A proline in a surface loop, flanked by a glutamate and a glycine, is the landmark of this site on a putative quinol monooxygenase from Sphingomonas. Beside it lies a patch of leucine and valine side chains, with charged residues around the rim.

The target sequence is: MPVKIVAFLTPKPGREADLDTAVRAAVAGARTEPGNLRYDAWREKDGVRIVIDELYVDHDAVEAHRNAAHYIAFRGAAGDLLAGPPEVTVVEEIDVVA

The starting binder is an antibody Fv: VH: DVQLQESGPSLVKPSQTLSLTCSVTGDSVRNIFLSWIRKFPGNRLEYMGFVYRERYINYNPSLKSRISITRDTSKNQYYLDLNSVTTEDTATYYCANNLLKYWGQGTLVTVSA VL: DIVLTQSPATLSVTPGNSVSLSCRASQSIENYVHWYQQKSHESPRLLIKYASKLASGIPSRFSGSGSGTDFTLSINSVETEDFGMYFCQQWINKQMTFGGGTKLEIK

Predicted structure:
């Protein structure tokens, strides 16, 4: 079963540029993964949050992502950059372009 | 459990299009990240391409001009078309899902006059 | 292209003995290596994923190790049903390639 994830990252005040840098590295790493079909970062238009749009071929691919060196590096950097824990939502399709 | 089964002609003439079907049971083709792989005489495996729905398509560059992978959701099937075949396309063709976790049984296709 | 070189090409072993099969990548592929077994007249069977994770339903006598460029599949105490072809496969950056295979045969 494919796994769709939407994540929200809230930077600490004054750390927005540093979070952008860390996120760009995370995006580059995620895109090397065999089981990752999408890993796109978006900025909230009227706010400071970064939105990550993720798609994985299955649950094993999500686990591989979470064990990857680039993910662990991002987790390490994010501790000092985020105002709170990432908000991670696993979602199901209602209507998605086939 | 997902099950995959290849079908199609066992003999194709040079310059024609090789057309194969992958029938899927146990899950919907909408949920399948499907790859085609072929095994040449001499046991060399070659990735041909993968498709997930309509937006996630990746073809082996060596085949890019000749290959098409499509699907029919109502029949729960994927299709492989390989244009302009030569005798060098003789191989056993496999479909496989999701990082090649489940493979079909394979179908031998011989290209000869 | 990332080339995977498997060695040896053929490995003869008496059942009960242990073996190791090598897969070497032409450049770093981190741990994105999977191992497959293919017996005569059968489809490939996934044994090891991500270099070292045992696939579901695979006997614990199979194990995998390595990272970067050098990877090993180990079979502890080979059984008669283990004879056949073994392939390594990588899929970094959506660029899938296979090794040439190792034939494991009875001595």
């Amino acid at each position: 079963m494919p796994v769709k994830i939407v994540a929200f990252l809230t930077p600490k005040p004054g750390r927005e540029a540093d979070l952008d840098t860390a996120v760009r590295a995370a995006v580059a790493g995620a895109r090397t993964e065999p089981g990752n079909l999408r890993y796109d970062a978006w900025r909230e238009k009227d706010g400071v949050r970064i939105v990550i749009d993720e798609l994985y071929v299955d649950h094993d691919a999500v686990e591989a992502h979470r064990n990857a060196a680039h993910y662990i590096a991002f987790r390490g950097a994010a501790g000092d950059l985020l105002a709170g824990p990432p908000e991670v939502t696993v979602v199901e399709e209602i209507d998605v372009v086939a | 459990d997902v099950q995959l089964q290849e079908s199609g002609p066992s003999l194709v003439k040079p310059s024609q299009t090789l057309s194969l079907t992958c029938s899927v049971t146990g899950d919907s083709v909408r949920n399948i990240f499907l790859s085609w792989i072929r095994k040449f005489p001499g046991n060399r495996l070659e990735y041909m391409g993968f498709v997930y729905r309509e937006r996630y398509i990746n073809y082996n560059p060596s085949l890019k001009s000749r290959i098409s992978i499509t699907r029919d959701t109502s029949k729960n099937q994927y299709y492989l078309d390989l244009n302009s075949v030569t005798t060098e396309d003789t191989a056993t063709y496999y479909c496989a899902n999701n990082l090649l976790k489940y493979w079909g049984q394979g179908t031998l296709v011989t290209v000869s006059a | 292209d990332i080339v995977l070189t498997q060695s040896p090409a053929t490995l003869s072993v008496t059942p009960g003995n242990s073996v190791s099969l090598s897969c070497r990548a032409s450049q770093s592929i981190e741990n994105y290596v999977h191992w497959y077994q293919q017996k005569s007249h059968e489809s490939p069977r996934l044994l090891i994923k991500y270099a070292s994770k045992l696939a579901s339903g695979i006997p614990s006598r199979f194990s995998g190790s390595g990272s970067g460029t050098d990877f090993t599949l180990s079979i502890n105490s080979v059984e008669t049903e283990d004879f056949g072809m073994y392939f390594c496969q990588q899929w970094i950056n959506k660029q899938m390639t296979f090794g040439g295979g190792t034939k494991l045969e009875i001595k």

Numbering runs sequentially along each chain, with binder residues marked VH or VL and target residues left unmarked. All structures and effects here are computed rather than measured, each effect coming from a comparison of predicted interfaces.

At the start, VL Y32, VL W91 and VH L99 surround the target's proline, P34, while VL N93 and VL K94 hydrogen-bond to the backbone of its loop. VH F33, VH Y52 and VH Y56 cover the patch formed by L37, L55 and V57. Salt bridges join VH R30 and VH R53 to E93, and VL K49 to D60.

The first design combines VH Y52I, VH N98I, VL Y50I and VL I92Y, and its predicted effect is strongly negative. In the parent sequence, VH Y52 rests against P2, L37 and L55, and VL Y50 against A64, while the other two residues only graze the target. The mutant cannot be placed reliably on the target. Losing the broad tyrosine rings is a plausible cause, but no mutation is isolated.

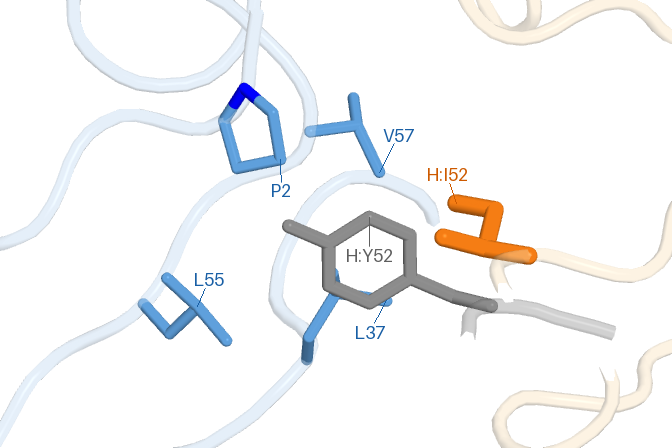
VH Y52I beside target P2, L37, L55 and V57, with the old side chain gray, the new one orange and the target's residues blue. Here and below, any dashes link polar atoms that lie close in one sampled model; a bond that most other predictions lack is treated as absent in the text.

VL Y50E on its own has a strongly negative predicted effect. The ring that lies against A64 becomes a carboxylate, and no dependable complex emerges. Glutamate probably covers this small nonpolar side chain poorly, and it may be repelled by nearby D60 and E63.

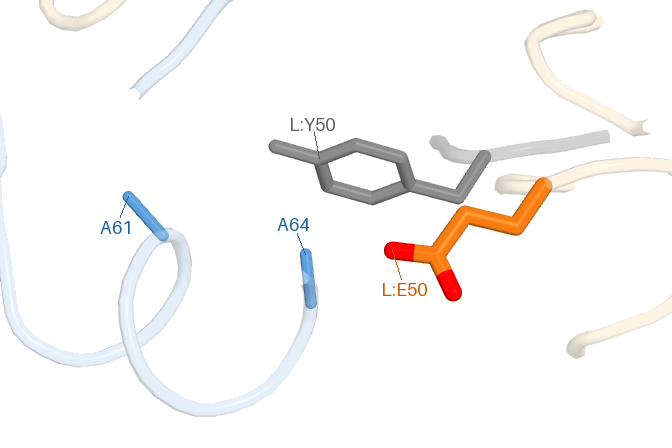
VL Y50E next to target A61 and A64.

For VH R53N, VH L99V and VL K94Y together, the predicted effect is large and negative. The original residues supply, respectively, a salt bridge to E93, packing against P34, G35 and V57, and hydrogen bonds to the backbone of E33 and N36. Removing the charges and shortening the leucine could weaken all of these, but the model is too uncertain to show new contacts.

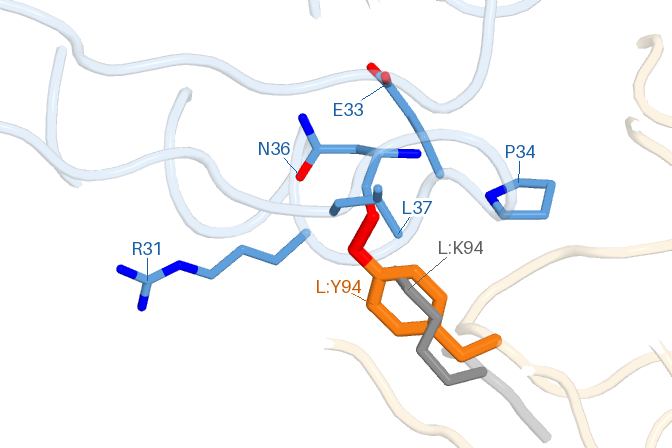
VL K94Y with target R31, E33, P34, N36 and L37.

A design with VH E54R, VH L99I and VL W91M gives a positive predicted effect. VH R54 lies against A98 as the glutamate did, VL M91 keeps the contact with P34, and VH I99 retains only V57. Elsewhere, VL K53 gains a salt bridge to D60, VL I92 meets T32 and VL K94 meets P34. A slimmer methionine may let VL settle around the loop, and arginine may suit the acidic surroundings, though their shares are unknown. All three mutations enter the parent sequence.

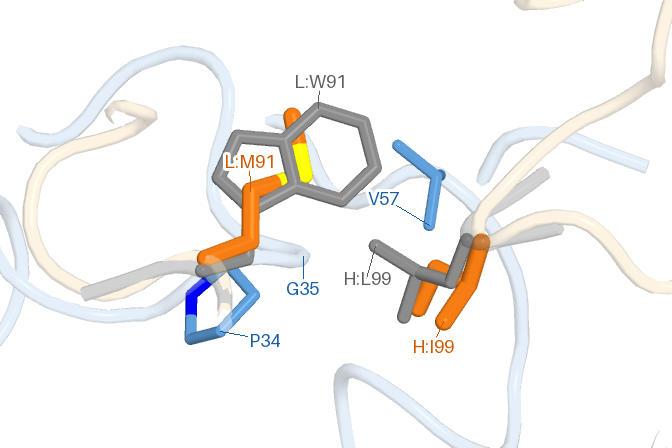
VH L99I and VL W91M around target P34, G35 and V57.

The predicted effect of VL K94S is negative. The lysine hydrogen-bonds to the backbone of R31, E33 and N36 and leans on P34, whereas serine makes no lasting contact. Reaching the loop's carbonyl groups seems to take a long side chain with a donor at its tip.

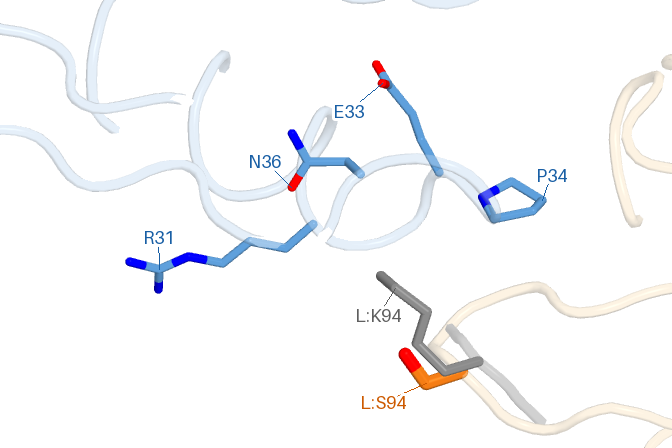
VL K94S facing target R31, E33, P34 and N36.

With VL Y32N, the predicted effect is negative. Tyrosine spans E33 and P34, but asparagine touches only P34. The neighbours rearrange too: VL I92 shifts from T32 to P34, and VL K94 loses its contacts with R31 and P34. New packing by VH F33 on P2 and VL Y50 on D60 apparently does not make up for the poorer coverage of the loop.

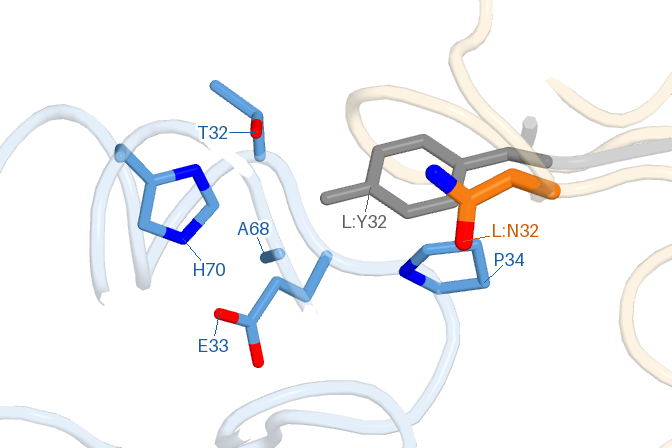
VL Y32N near target T32, E33, P34, A68 and H70.

Combining VH F33S, VH N98Q, VL K49L and VL Y50F produces a negative predicted effect. VH S33 gives up L37 and hardly reaches V57, and VL L49 cannot form the salt bridge to D60. In exchange, VH Q98 bonds to the P34 backbone and presses on V57, while VL F50 adds P34 to its A64 contact. The lost packing and charge pairing may outweigh these gains, but the mutations cannot be judged separately here.

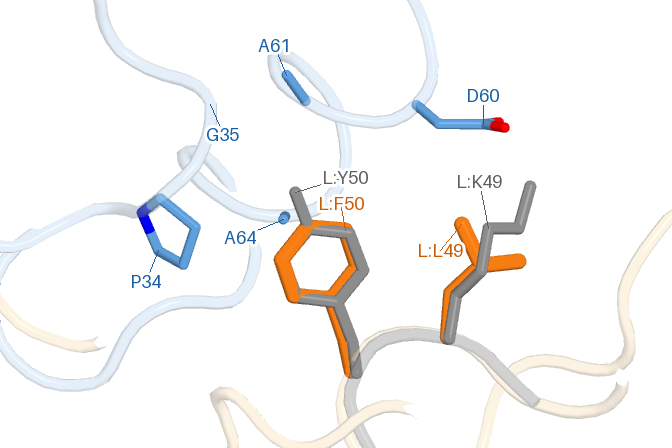
VL Y50F and VL K49L with target P34, G35, D60, A61 and A64.

The next design carries VH N31D, VH Y56I, VH N98G and VL K94S, with a strongly negative predicted effect. In the parent sequence, VH N31 touches M1, VH N98 brushes V57 and D58, and VH Y56 covers L37 and L55 while hydrogen-bonding to R38. The mutant has no trustworthy docked arrangement. Since VL K94S alone costs less, the VH mutations probably add damage as a group.

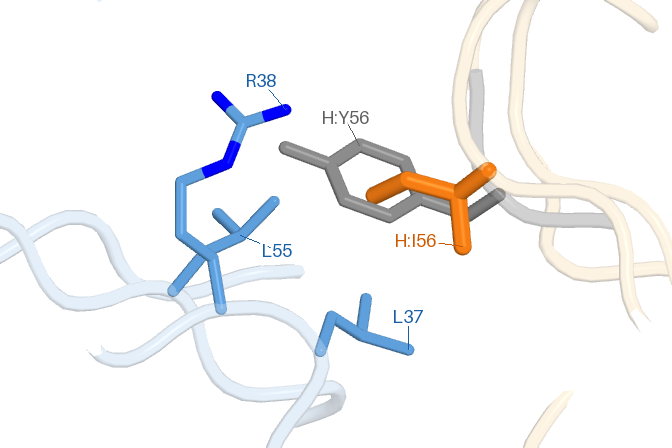
VH Y56I beside target L37, R38 and L55.

VL E30Q is essentially neutral in its predicted effect. Glutamate and glutamine both just skim T32 and H70, suggesting that charge matters little at this edge. VL K94 loses its packing against P34 at no evident cost, and the parent sequence stays as it is.

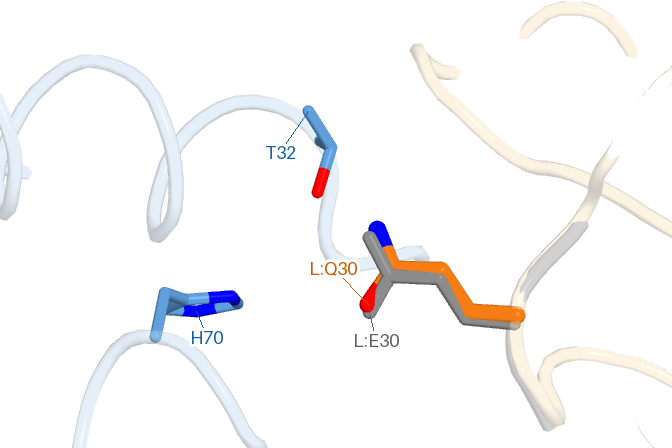
VL E30Q near target T32 and H70.

For VH F50I, the predicted effect is strongly negative. Neither side chain holds a steady contact with the target, and the only loss is the hydrogen bond from VH Y56 to R38. The contacts do not explain so large a change. The phenylalanine may support the shape of CDR-H2 from within the antibody.

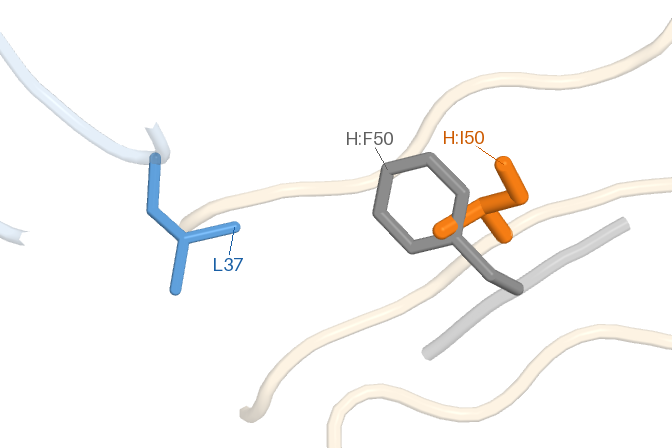
VH F50I with target L37.

Pairing VH Y56W with VL Y32N has a large negative predicted effect. The tyrosines they replace contact L37, R38 and L55 on one side of the site and E33 and P34 on the other, and the mutant's placement is unresolved. The result is worse than for VL Y32N alone, so the bulkier tryptophan probably fits poorly, at least in this pairing.

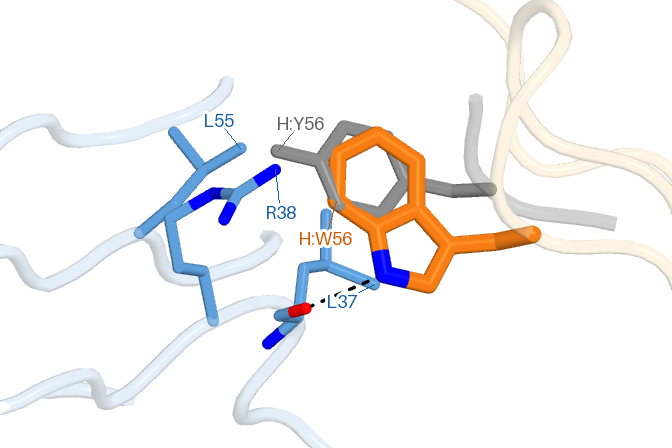
VH Y56W next to target L37, R38 and L55.

VH F33M and VL I92L together yield a positive predicted effect. The methionine keeps V57 but lets go of L37, and the leucine touches T32 more lightly than the isoleucine did. These thinner contacts do not account for the gain, although a more adaptable side chain at either position might relieve crowding. Both mutations are carried forward.

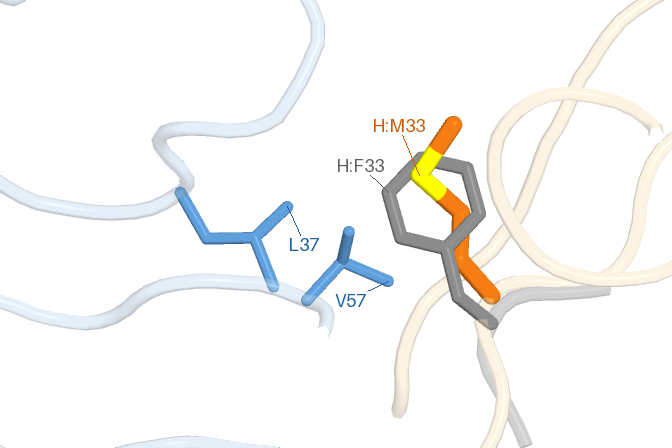
VH F33M beside target L37 and V57.

When VH D27L accompanies VL N93K, the predicted effect is strongly negative. VH position 27 scarcely reaches M1 with either residue. VL N93 nestles against T32 and shares a backbone-to-backbone hydrogen bond with it, and lysine loses both interactions. VL Y32 also leaves E33 and P34 and bonds to the A64 backbone instead. This suggests that VL slips off the loop, since a side chain can influence where its own backbone sits, but neither mutation is tested alone.

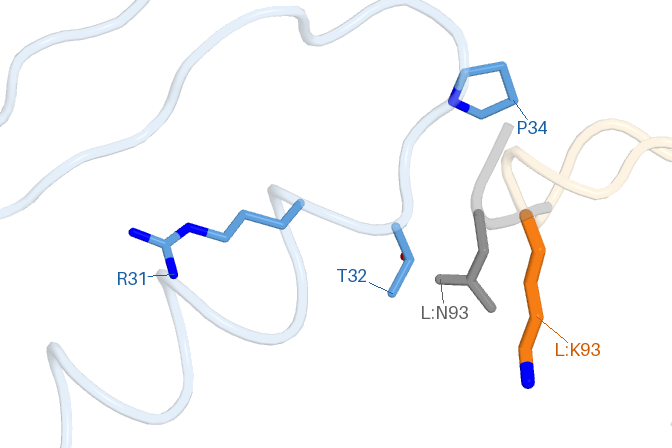
VL N93K with target R31, T32 and P34.

The predicted effect of VL I29V is positive. This CDR-L1 position has no stable target contact before or after, yet nearby VL Y32 gains a hydrogen bond and packing with T32. Trimming a methyl group probably lets the antibody loop present its tyrosine better. The valine joins the parent sequence.

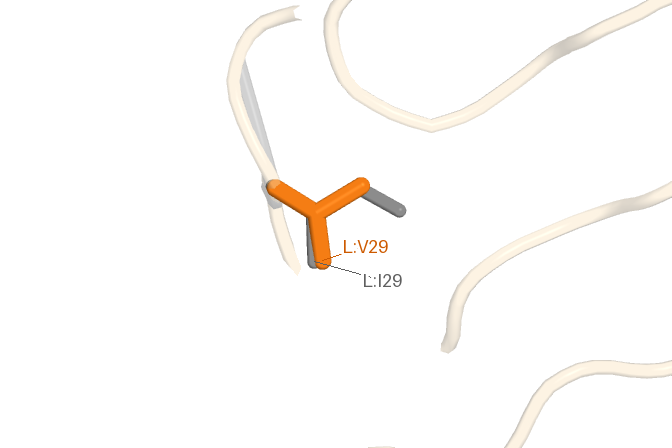
VL I29V, with no target residue close enough to be drawn.

Taken alone, VL Y50F has a negative predicted effect. Phenylalanine keeps A64 and adds P34, and VH I99 picks up G35, but VL K53 loses its salt bridges to D60 and E63. The tyrosine hydroxyl may help orient CDR-L2 toward the acidic helix, a role that extra nonpolar contact does not seem to replace.

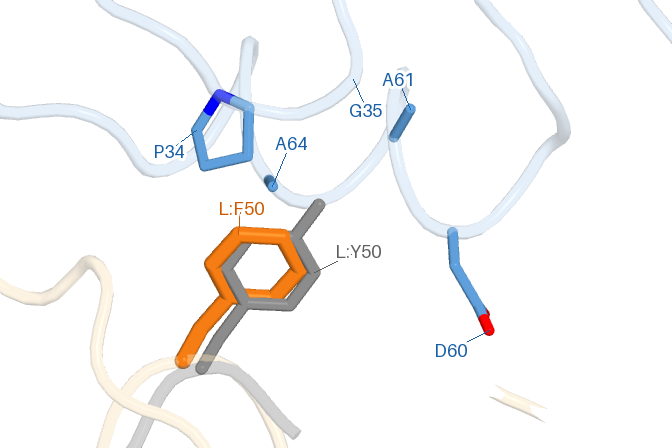
VL Y50F among target P34, G35, D60, A61 and A64.

A design with VH Y52F, VH R55E, VH Y56F and VH I99L shows a positive predicted effect. VH R55 has no steady partner in the parent sequence, whereas VH E55 forms a salt bridge with R38. VH F56 still covers L37 and L55 without the hydrogen bond to R38, VH F52 keeps P2 and L37 but not L55, and the restored VH L99 touches P34, as the isoleucine does by this stage.

At the target's tail, VH R30 and framework residue VH R71 gain contacts with A98, and VH R54 with V97, while in the loop VL K94 loses its bond to R31. The charge reversal opposite R38 is an appealing explanation, though it is not isolated. All four mutations pass into the parent sequence.

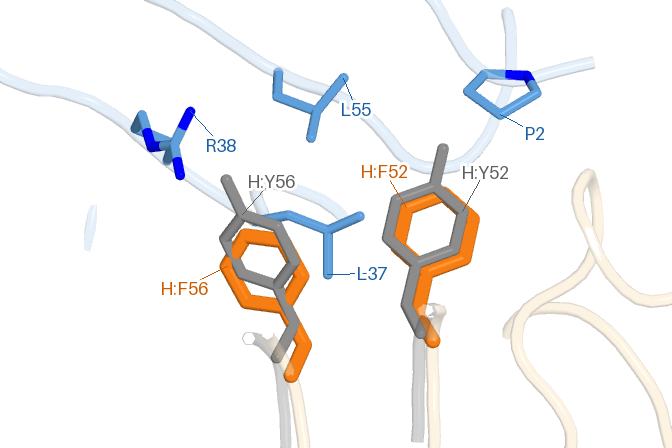
VH Y56F and VH Y52F beside target P2, L37, R38 and L55.

For VH N31L, VL Y32F and VL Y50Q, the combined predicted effect is strongly negative. VH L31 keeps M1 and P2, and VL Q50 keeps A64 while adding a hydrogen bond to the D60 backbone. VL F32 still covers E33 and P34 but loses both its bond and its packing with T32, and VH R54 leaves V97. Replacing the two tyrosines may be responsible, though these modest contact changes only partly explain the size of the effect.

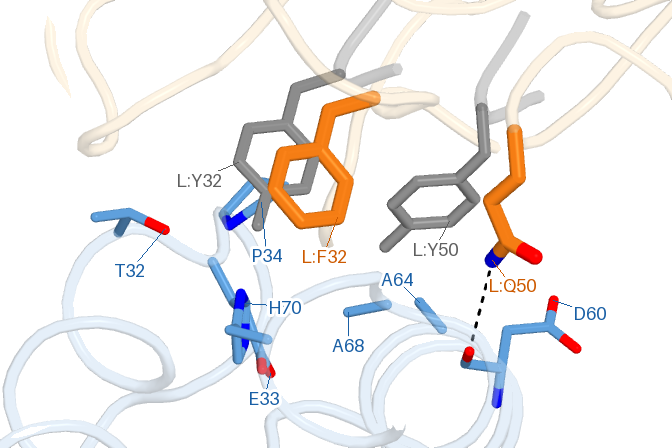
VL Y32F and VL Y50Q with target T32, E33, P34, D60 and A64.

Introducing VH R54I, VH L99T and VL Y50F results in a negative predicted effect. VH I54 adds A98 to the V97 contact, VH T99 stays on P34, and VL F50 again touches P34 as well as A64. VH N98 gains a hydrogen bond to D58, but VH M33 loses V57. VL Y50F, unfavorable alone in an earlier parent sequence, could account for the result, which leaves the other two mutations unresolved.

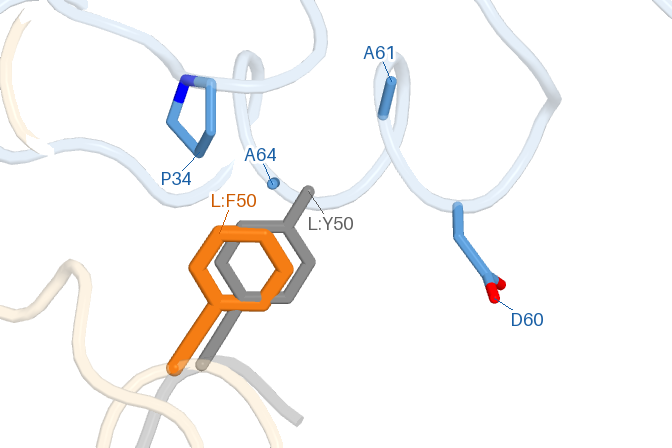
VL Y50F near target P34, D60, A61 and A64.

The best design overall carries VH F33M, VH Y52F, VH E54R, VH R55E and VH Y56F, along with VL I29V, VL W91M and VL I92L, and VH position 99 is back to leucine. Relative to the start, the predicted effect is strongly positive, and the interface is modelled with confidence.

Its sequence is: VH: DVQLQESGPSLVKPSQTLSLTCSVTGDSVRNIMLSWIRKFPGNRLEYMGFVFRREFINYNPSLKSRISITRDTSKNQYYLDLNSVTTEDTATYYCANNLLKYWGQGTLVTVSA VL: DIVLTQSPATLSVTPGNSVSLSCRASQSVENYVHWYQQKSHESPRLLIKYASKLASGIPSRFSGSGSGTDFTLSINSVETEDFGMYFCQQMLNKQMTFGGGTKLEIK

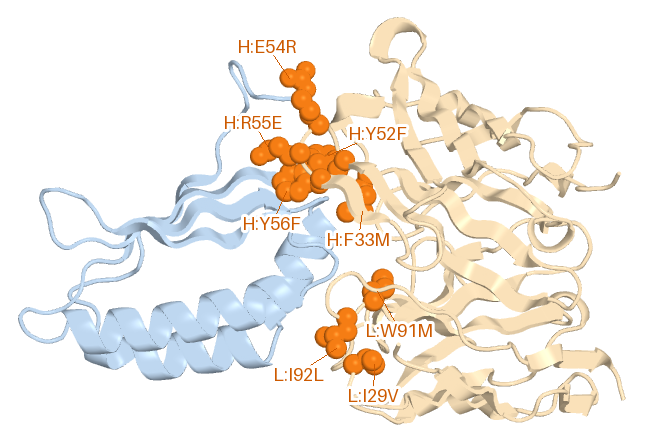
The whole final complex, with the target pale blue, the binder pale orange and the side chains that differ from the start as orange spheres.

The predictions favor a binder that holds the P34 loop through both packing and hydrogen bonds. That means a tyrosine at VL 32 spanning T32 to P34, a long donor such as lysine at VL 94, and an undisturbed backbone pairing between VL N93 and T32. Medium-sized nonpolar side chains at VL 91 and VH 99 suit the proline itself. Over L37, L55 and V57, the favored arrangement is phenylalanine at VH 52 and VH 56 with methionine at VH 33, although these choices are supported only in combinations.

Around the rim, the models favor complementary charges: arginines at VH 30 and VH 53 for E93, glutamate at VH 55 for R38, and lysines at VL 49 and VL 53 for D60 and E63. Tyrosine is preferred at VL 50, against A64. Residues behind the interface count as well, with phenylalanine at VH 50 and valine at VL 29 each predicted to do better than isoleucine.

The clearest things to avoid, as predicted from single mutations, are glutamate or phenylalanine at VL 50, short polar replacements at VL 32 or VL 94, and isoleucine at VH 50. Combined mutations also cast doubt on lysine at VL 93, isoleucine at VH 52 or VH 56, and tryptophan at VH 56.